Substitutions in a nanobody directed at glutaconyl-CoA decarboxylase subunit gamma

Target, from bacterial glutaconyl-CoA decarboxylase subunit gamma: MSMEITAPMPGKIAGITVSVGNQVKEEDEVIIMDAMKMEISVYAPGAGTVKEIKVKVGDSVNEGQVLAILE

Starting nanobody (VHH): EVQLVESGGGLVQPGGSLRLSCAASGFPINKYVISWVRQAPGKGLEWIGRITTKGVKRYNPSLKSLVTISRDNSKNTLYLQMNSLRAEDTATYYCAREDYMKGGLAYWGQGTTVTVSS

This is the structural model for those sequences.
Amino acid sequence: MSMEITAPMPGKIAGITVSVGNQVKEEDEVIIMDAMKMEISVYAPGAGTVKEIKVKVGDSVNEGQVLAILE
Amino acid sequence: EVQLVESGGGLVQPGGSLRLSCAASGFPINKYVISWVRQAPGKGLEWIGRITTKGVKRYNPSLKSLVTISRDNSKNTLYLQMNSLRAEDTATYYCAREDYMKGGLAYWGQGTTVTVSS
């Protein structure tokens, strides 16, 4: 089973706090975004292992865009 | 019920220092990312910085040298230390908590007012 980690709003990727193969739990911070002149975190929606990271620091993203995959 | 209550504001002279407190209730302060944000009279919101669940601190680059965020988990309280205050630092100061479901800053305090004036 895989889960998608998606952007909650438009913004720019400011940091990535996990690597492929890392274990995460629900509510763990995964990605840091610059949005609306603020720094905010994007969180894991459930427990899993990071399968793929689809973005890099500096990327602009849209609301709902898939940023990473958990399995 | 999630609540955040800021305190410690007041009148301070230019060059002075002030420590603001943000008392949290309804949640453990170390389990959520919390930001300090300010709003000068008639201006938009300005982000000051945040502290993550793991204690990592990040600051607005334009304010980084003037402010320090700290957290006391035993008192469930976040602090903002401000130094070398200037008239332009006059503002209402808020702490605000991120919500992992909604994203962004979902819970706000009522704010505490800092006035920097001679």

The site on the target centred on the strand residues Met38, Glu39, Ile40, Ser41 and Tyr43, with Ala14, Gly15 and Ile32 also in strands and Pro8, Met9, Glu27, Glu29 and Lys37 in loops. It thus mixed hydrophobic and acidic side chains. Numbering is sequential along each chain and follows no antibody scheme.

In the starting design, the binder's Leu45, Trp47 and Leu105 lay against target Met38. From CDR2, Arg50 and Arg58 formed salt bridges with target Glu39, while from CDR3, Glu98 and Tyr100 reached target Tyr43. All structures and effects on binding described here were inferred by computation, and none was observed experimentally. Each round was built on and compared with the best design up to that point, called the parent.

Round 1. E98I and G104W together gave a large predicted loss. In the parent, binder Glu98 had rested on target Ile40 and hydrogen-bonded to the target's Ser41 backbone and Tyr43, while binder Gly104 only grazed target Met9 and Ile40. The variant could not be placed reliably on the target. An isoleucine side chain cannot make those hydrogen bonds, and tryptophan needs far more room than glycine, so either CDR3 substitution could have been responsible.

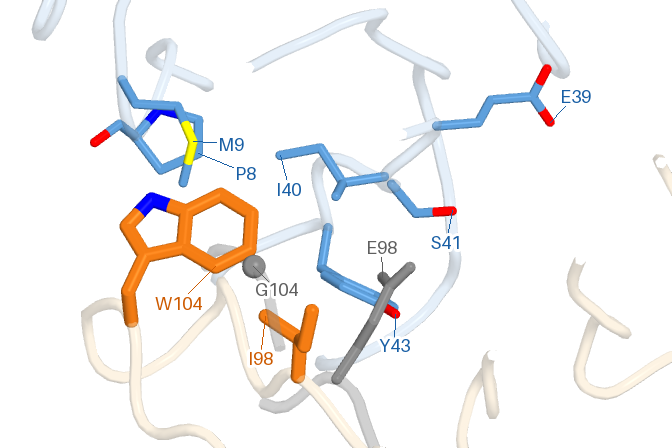
G104W and E98I are laid onto the parent's pose, with old side chains in gray, new ones in orange, and target Pro8, Met9, Ile40, Ser41 and Tyr43 in blue. Throughout, dashed lines are the polar contacts of just the one model drawn; the text goes by what most predictions agree on, which may be fewer bonds.

Round 2. Y100P and G103V, both in CDR3, had a positive predicted effect and were carried forward. Binder Pro100 kept the tyrosine's packing against target Glu27 and Tyr43 but gave up its contacts with target Glu26. Binder Val103 settled against target Pro8 and Met9, a hydrophobic patch that glycine had scarcely reached. Elsewhere, binder Arg50 moved its salt bridge from target Glu39 to Glu29 and left Ile40, binder Val33 left target Glu29, and binder Arg58 gained packing on target Ile32 and a hydrogen bond to the target's Ala14 backbone. Covering the patch and stiffening the loop may both have helped, but their contributions were not separated.

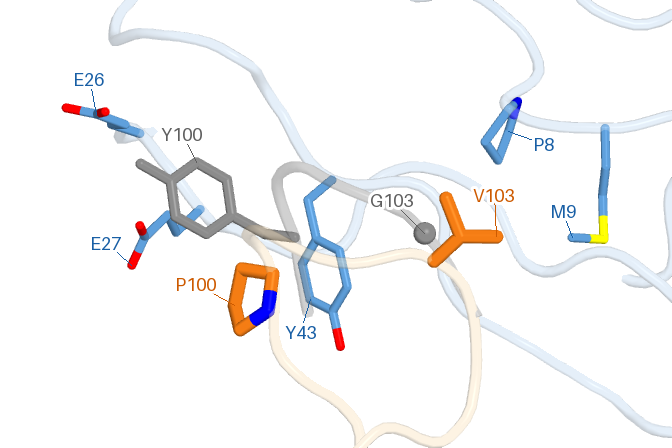
Y100P and G103V are shown with target Pro8, Met9, Glu26, Glu27 and Tyr43.

Round 3. Combining V103L with G104M produced a large predicted loss. Binder Leu103 retained the valine's contact with target Pro8 but not with Met9, and binder Met104 now lay against target Met9 and Met36. Binder Arg58 lost its hydrogen bond to target Ala14, and binder Glu98 came away from target Ile40. The added bulk may have shifted the binder enough to outweigh the new packing.

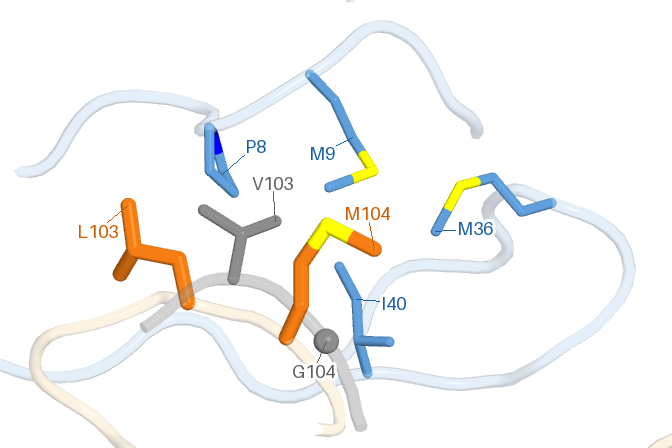
V103L and G104M are shown with target Pro8, Met9, Met36 and Ile40.

Round 4. The predicted effect of S35E, in CDR1, was strongly negative. Binder Ser35 had made only glancing contact with target Glu39, and the variant yielded no dependable model of the complex. Glutamate probably brought both extra length and a repelling charge to that acidic neighbour.

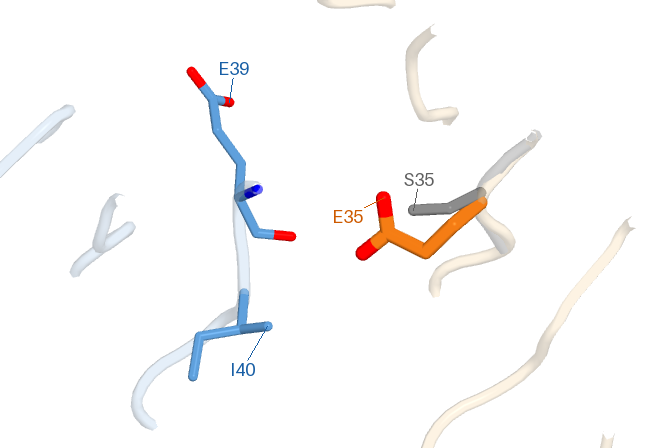
S35E is laid onto the parent's pose beside target Glu39 and Ile40.

Round 5. R58N with P100R led to a large predicted loss. Binder Arg58 had linked the target's Ala14 backbone, Ile32 and Glu39, and binder Pro100 had rested on target Glu27 and Tyr43. The variant's position on the target was uncertain. Asparagine is neutral and probably too short to span the arginine's partners, although the change at position 100 may also have contributed.

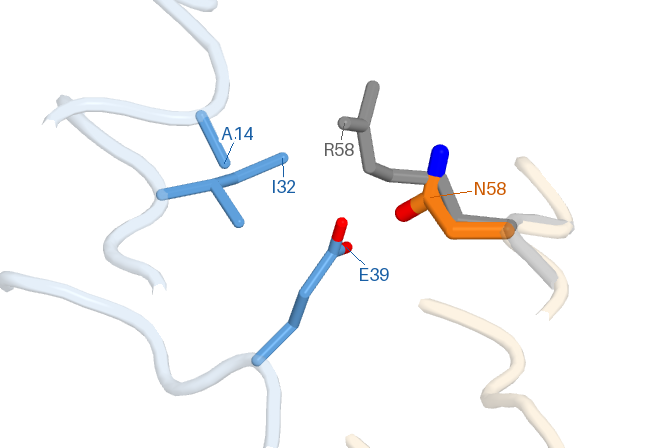
R58N is laid onto the parent's pose beside target Ala14, Ile32 and Glu39.

Round 6. R58M, made alone, caused a large predicted loss. No reliable bound arrangement emerged. Methionine offers a long, flexible chain for packing, but it can replace neither the salt bridge to target Glu39 nor the hydrogen bond to the target's Ala14 backbone. This suggested that the charged tip of binder Arg58 mattered in its own right.

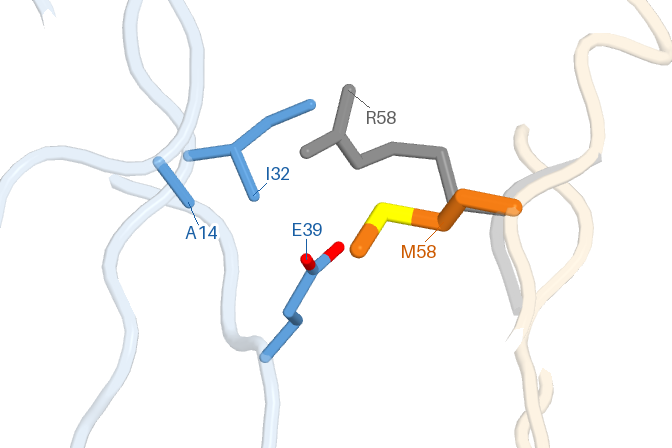
R58M is superimposed on the parent's pose with target Ala14, Ile32 and Glu39.

Round 7. T52D, in CDR2, brought a predicted gain, and the variant became the parent. Binder Thr52 had only brushed target Glu29, whereas Asp52 put a negative charge close to it, which would ordinarily be unfavorable. Binder Arg50 also gained packing against target Ile32. The aspartate may have helped to orient that arginine, but the contacts did not clearly explain the gain.

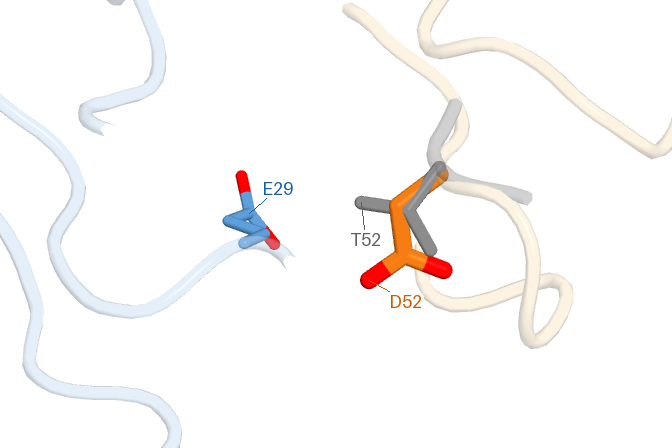
T52D is shown with target Glu29.

Round 8. For E98Q, the predicted effect was strongly negative. In the parent, binder Glu98 lay against target Ser41 and Tyr43 and hydrogen-bonded to both, including the serine backbone. With glutamine, the complex could not be modelled with confidence. The two side chains are nearly the same size, so the loss pointed to the carboxylate, whose charged oxygens are stronger hydrogen-bond acceptors than an amide.

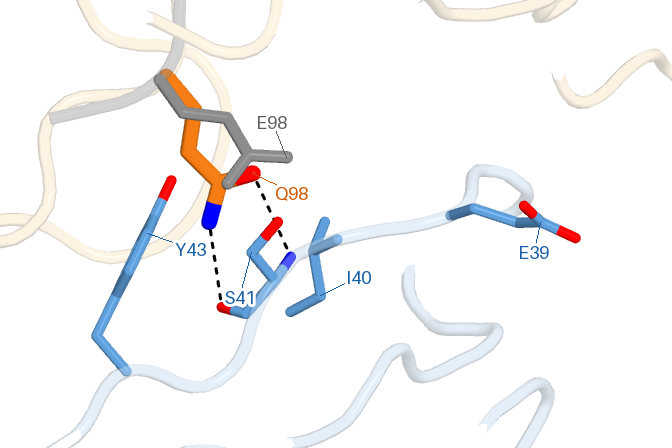
E98Q is shown with target Glu39, Ile40, Ser41 and Tyr43.

Round 9. V103M and L105I resulted in a predicted loss. Binder Met103 covered target Pro8 and Met9 as valine had, and binder Ile105 met target Met38 as leucine had. With the partners unchanged, the contacts did not account for the result, though a poorer fit of either side chain was possible.

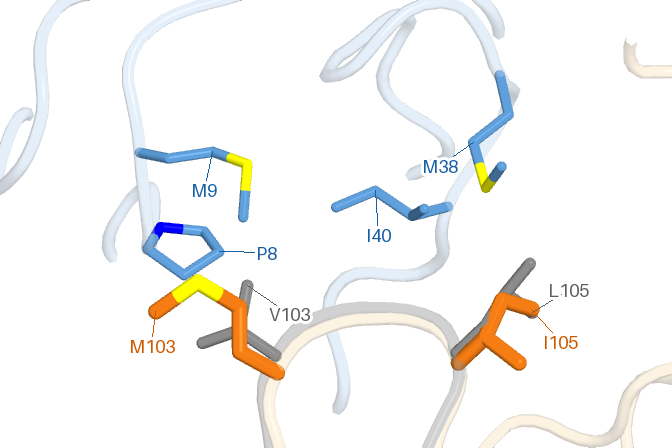
V103M and L105I are shown with target Pro8, Met9, Met38 and Ile40.

Round 10. Pairing R50K with L105W gave a large predicted loss. Binder Arg50 had combined a salt bridge to target Glu29, packing on target Ile32 and a hydrogen bond to target Ser41, while binder Leu105 sat against target Met38. The variant had no well-defined placement. Lysine keeps the charge but lacks the broad guanidinium group that can engage several partners at once, and tryptophan may have been too large for its site. The two effects could not be distinguished.

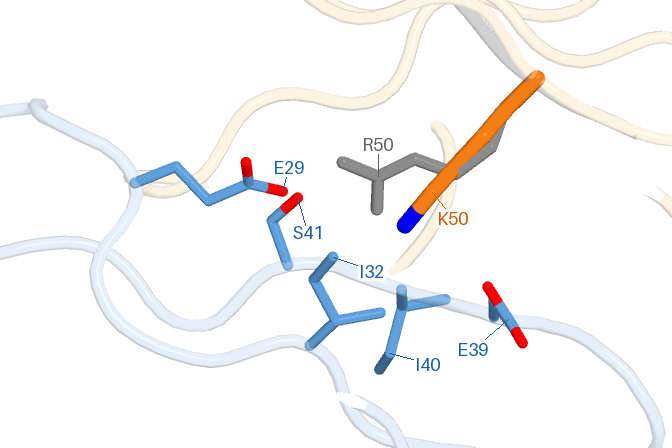
R50K is laid onto the parent's pose beside target Glu29, Ile32, Glu39, Ile40 and Ser41.

Round 11. R58K and P100L had a strongly negative predicted effect. The model was too uncertain to assign new contacts. Lysine at binder position 58 may have been unable to reach both target Glu39 and the Ala14 backbone, consistent with the other replacements of that arginine. However, leucine also removed the proline's constraint on the loop next to target Glu27 and Tyr43, so lysine was not necessarily the cause.

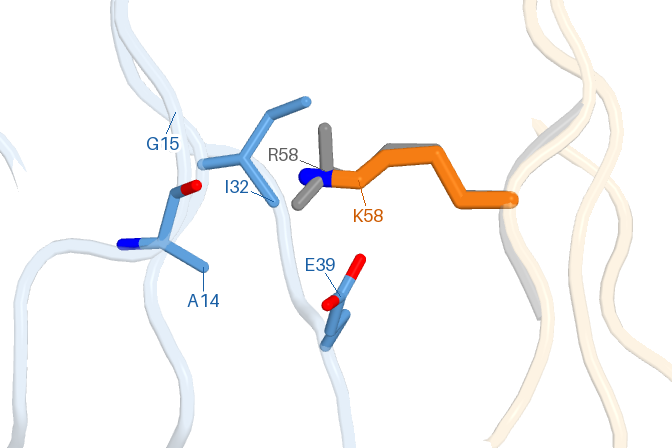
R58K is laid onto the parent's pose beside target Ala14, Gly15, Ile32 and Glu39.

Round 12. With M101K and V103Y, the predicted effect was roughly neutral, and the parent was retained. Binder Met101 had hardly touched target Glu27, whereas Lys101 lay along it and formed a salt bridge. Binder Tyr103 kept the contact with target Pro8 but lost the one with Met9. A favorable charge pair may have been offset by poorer coverage of the hydrophobic patch.

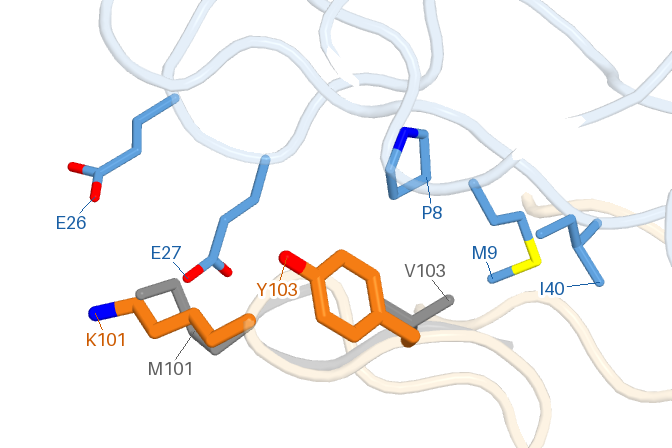
V103Y and M101K are shown with target Pro8, Met9, Glu26, Glu27 and Ile40.

Round 13. G104S alone produced a predicted loss. Binder Gly104 had grazed target Ile40, and serine made only marginal contact with target Met38 and Ile40, while the adjacent binder Val103 came off target Pro8. Even a small side chain thus appeared to disturb the loop, perhaps because its shape depended on the backbone freedom of glycine. The losses in the paired substitutions that put tryptophan or methionine here agreed with this reading.

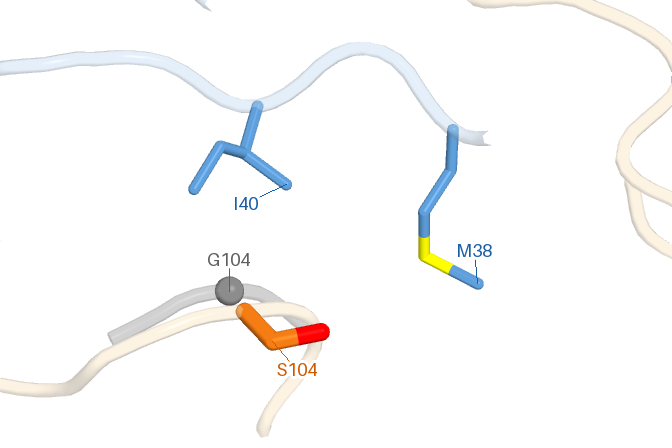
G104S is shown with target Met38 and Ile40.

Round 14. R50K together with E98D caused a large predicted loss. Binder Arg50 and Glu98 had both hydrogen-bonded to target Ser41, the first also engaging target Glu29 and Ile32 and the second target Tyr43. No trustworthy complex was obtained for the variant. Since both charges were preserved, reach and geometry seemed to matter at one or both positions.

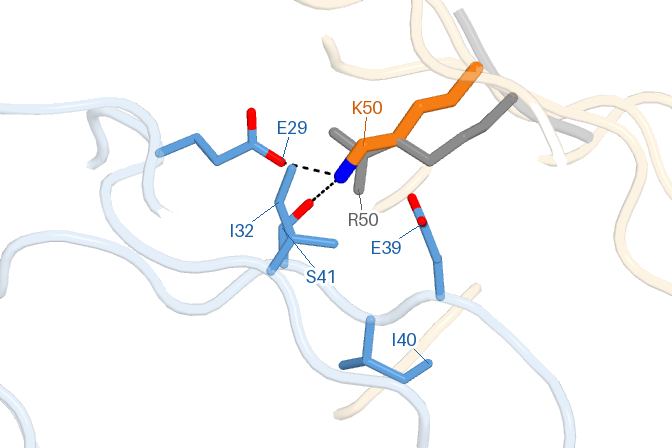
R50K is shown with target Glu29, Ile32, Glu39, Ile40 and Ser41.

Round 15. M101K and L105Y yielded a predicted gain, and both passed into the new parent. Binder Lys101 again replaced the methionine's slight contact with packing and a salt bridge to target Glu27. Binder Tyr105 kept the leucine's contact with target Met38, extended to target Ile40 and hydrogen-bonded to the target's Glu39 backbone. The binder's framework residue Trp108 also came to rest on target Met38. Tyrosine plausibly suited this spot by offering a ring to the hydrophobic side chains and a hydroxyl to the backbone between them, although the gain belonged to the pair.

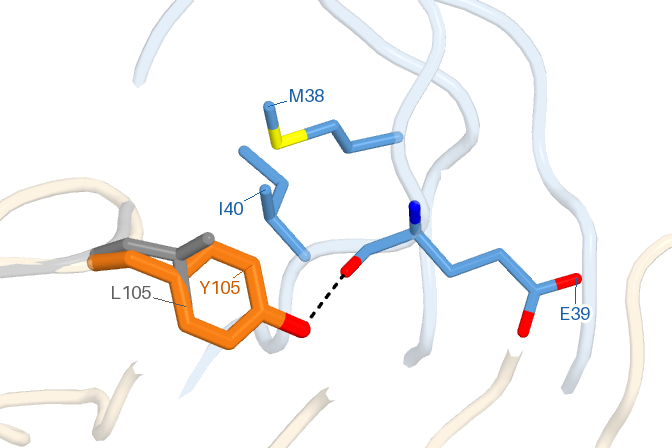
L105Y is shown with target Met38, Glu39 and Ile40.

Round 16. The predicted effect of Y105F was negative. Binder Phe105 still met target Met38, but the hydrogen bond to the target's Glu39 backbone and the packing on Ile40 were gone. Binder Arg58 and Trp108 lost their packing on target Glu39 and Met38, respectively, and binder Glu98 traded packing on target Tyr43 for Ile40. Because only the hydroxyl had been removed, its hydrogen bond probably helped to seat the ring and the surrounding interface.

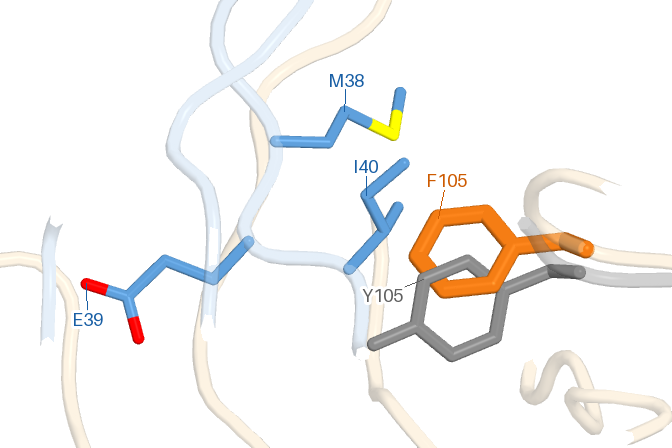
Y105F is shown with target Met38, Glu39 and Ile40.

Round 17. K54S combined with K101V gave a predicted loss. Binder position 54 had no consistent contact with the target as either lysine or serine. Binder Val101 lacked the salt bridge to target Glu27 and scarcely reached that residue, and binder Tyr105 came away from target Ile40. The missing charge pair was the likelier cause, though removing Lys54 may also have weakened longer-range attraction to the acidic site.

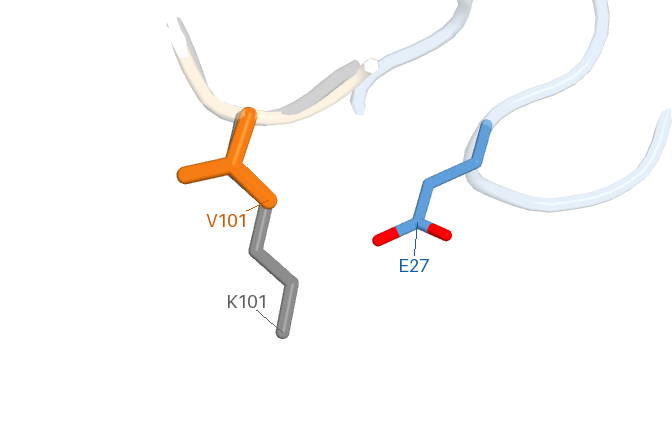
K101V is shown with target Glu27.

The best design overall was the variant from round 15, which carried T52D, Y100P, M101K, G103V and L105Y. It represented a large predicted gain over the start, and its interface was modelled with confidence.

Final nanobody: EVQLVESGGGLVQPGGSLRLSCAASGFPINKYVISWVRQAPGKGLEWIGRIDTKGVKRYNPSLKSLVTISRDNSKNTLYLQMNSLRAEDTATYYCAREDPKKVGYAYWGQGTTVTVSS

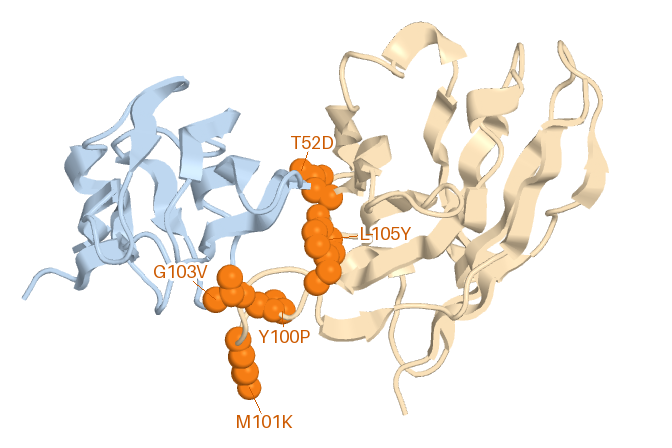
The whole final complex is shown with the target in pale blue, the binder in pale orange and the side chains that differ from the start as orange spheres.

Taken together, the predictions favored a polar core of binder Arg50, Arg58 and Glu98. Arg58 joined the target's Ala14 backbone, Ile32 and Glu39, and Glu98 presented a carboxylate to target Ser41 and Tyr43, with single substitutions supporting the importance of both. Arg50 engaged target Glu29, Ile32 and Ser41, although it was replaced only in paired substitutions. Around this core, the favored binder had lysine at 101 facing target Glu27 and aspartate at 52, the latter for reasons that remained unclear.

On the hydrophobic side, the favored design surrounded target Met38 with binder Val37, Leu45, Trp47, Trp108 and Tyr105, whose hydroxyl could also reach the target backbone. Its CDR3 placed proline at 100 against target Glu27 and Tyr43, a compact valine at 103 against target Pro8, and glycine at 104. The predictions argued against adding a side chain at binder position 104, placing glutamate at 35 or removing the hydroxyl at 105, and gave no support for enlarging the valine at 103. Above all, they disfavored exchanging the core arginines or glutamate, even for close chemical relatives.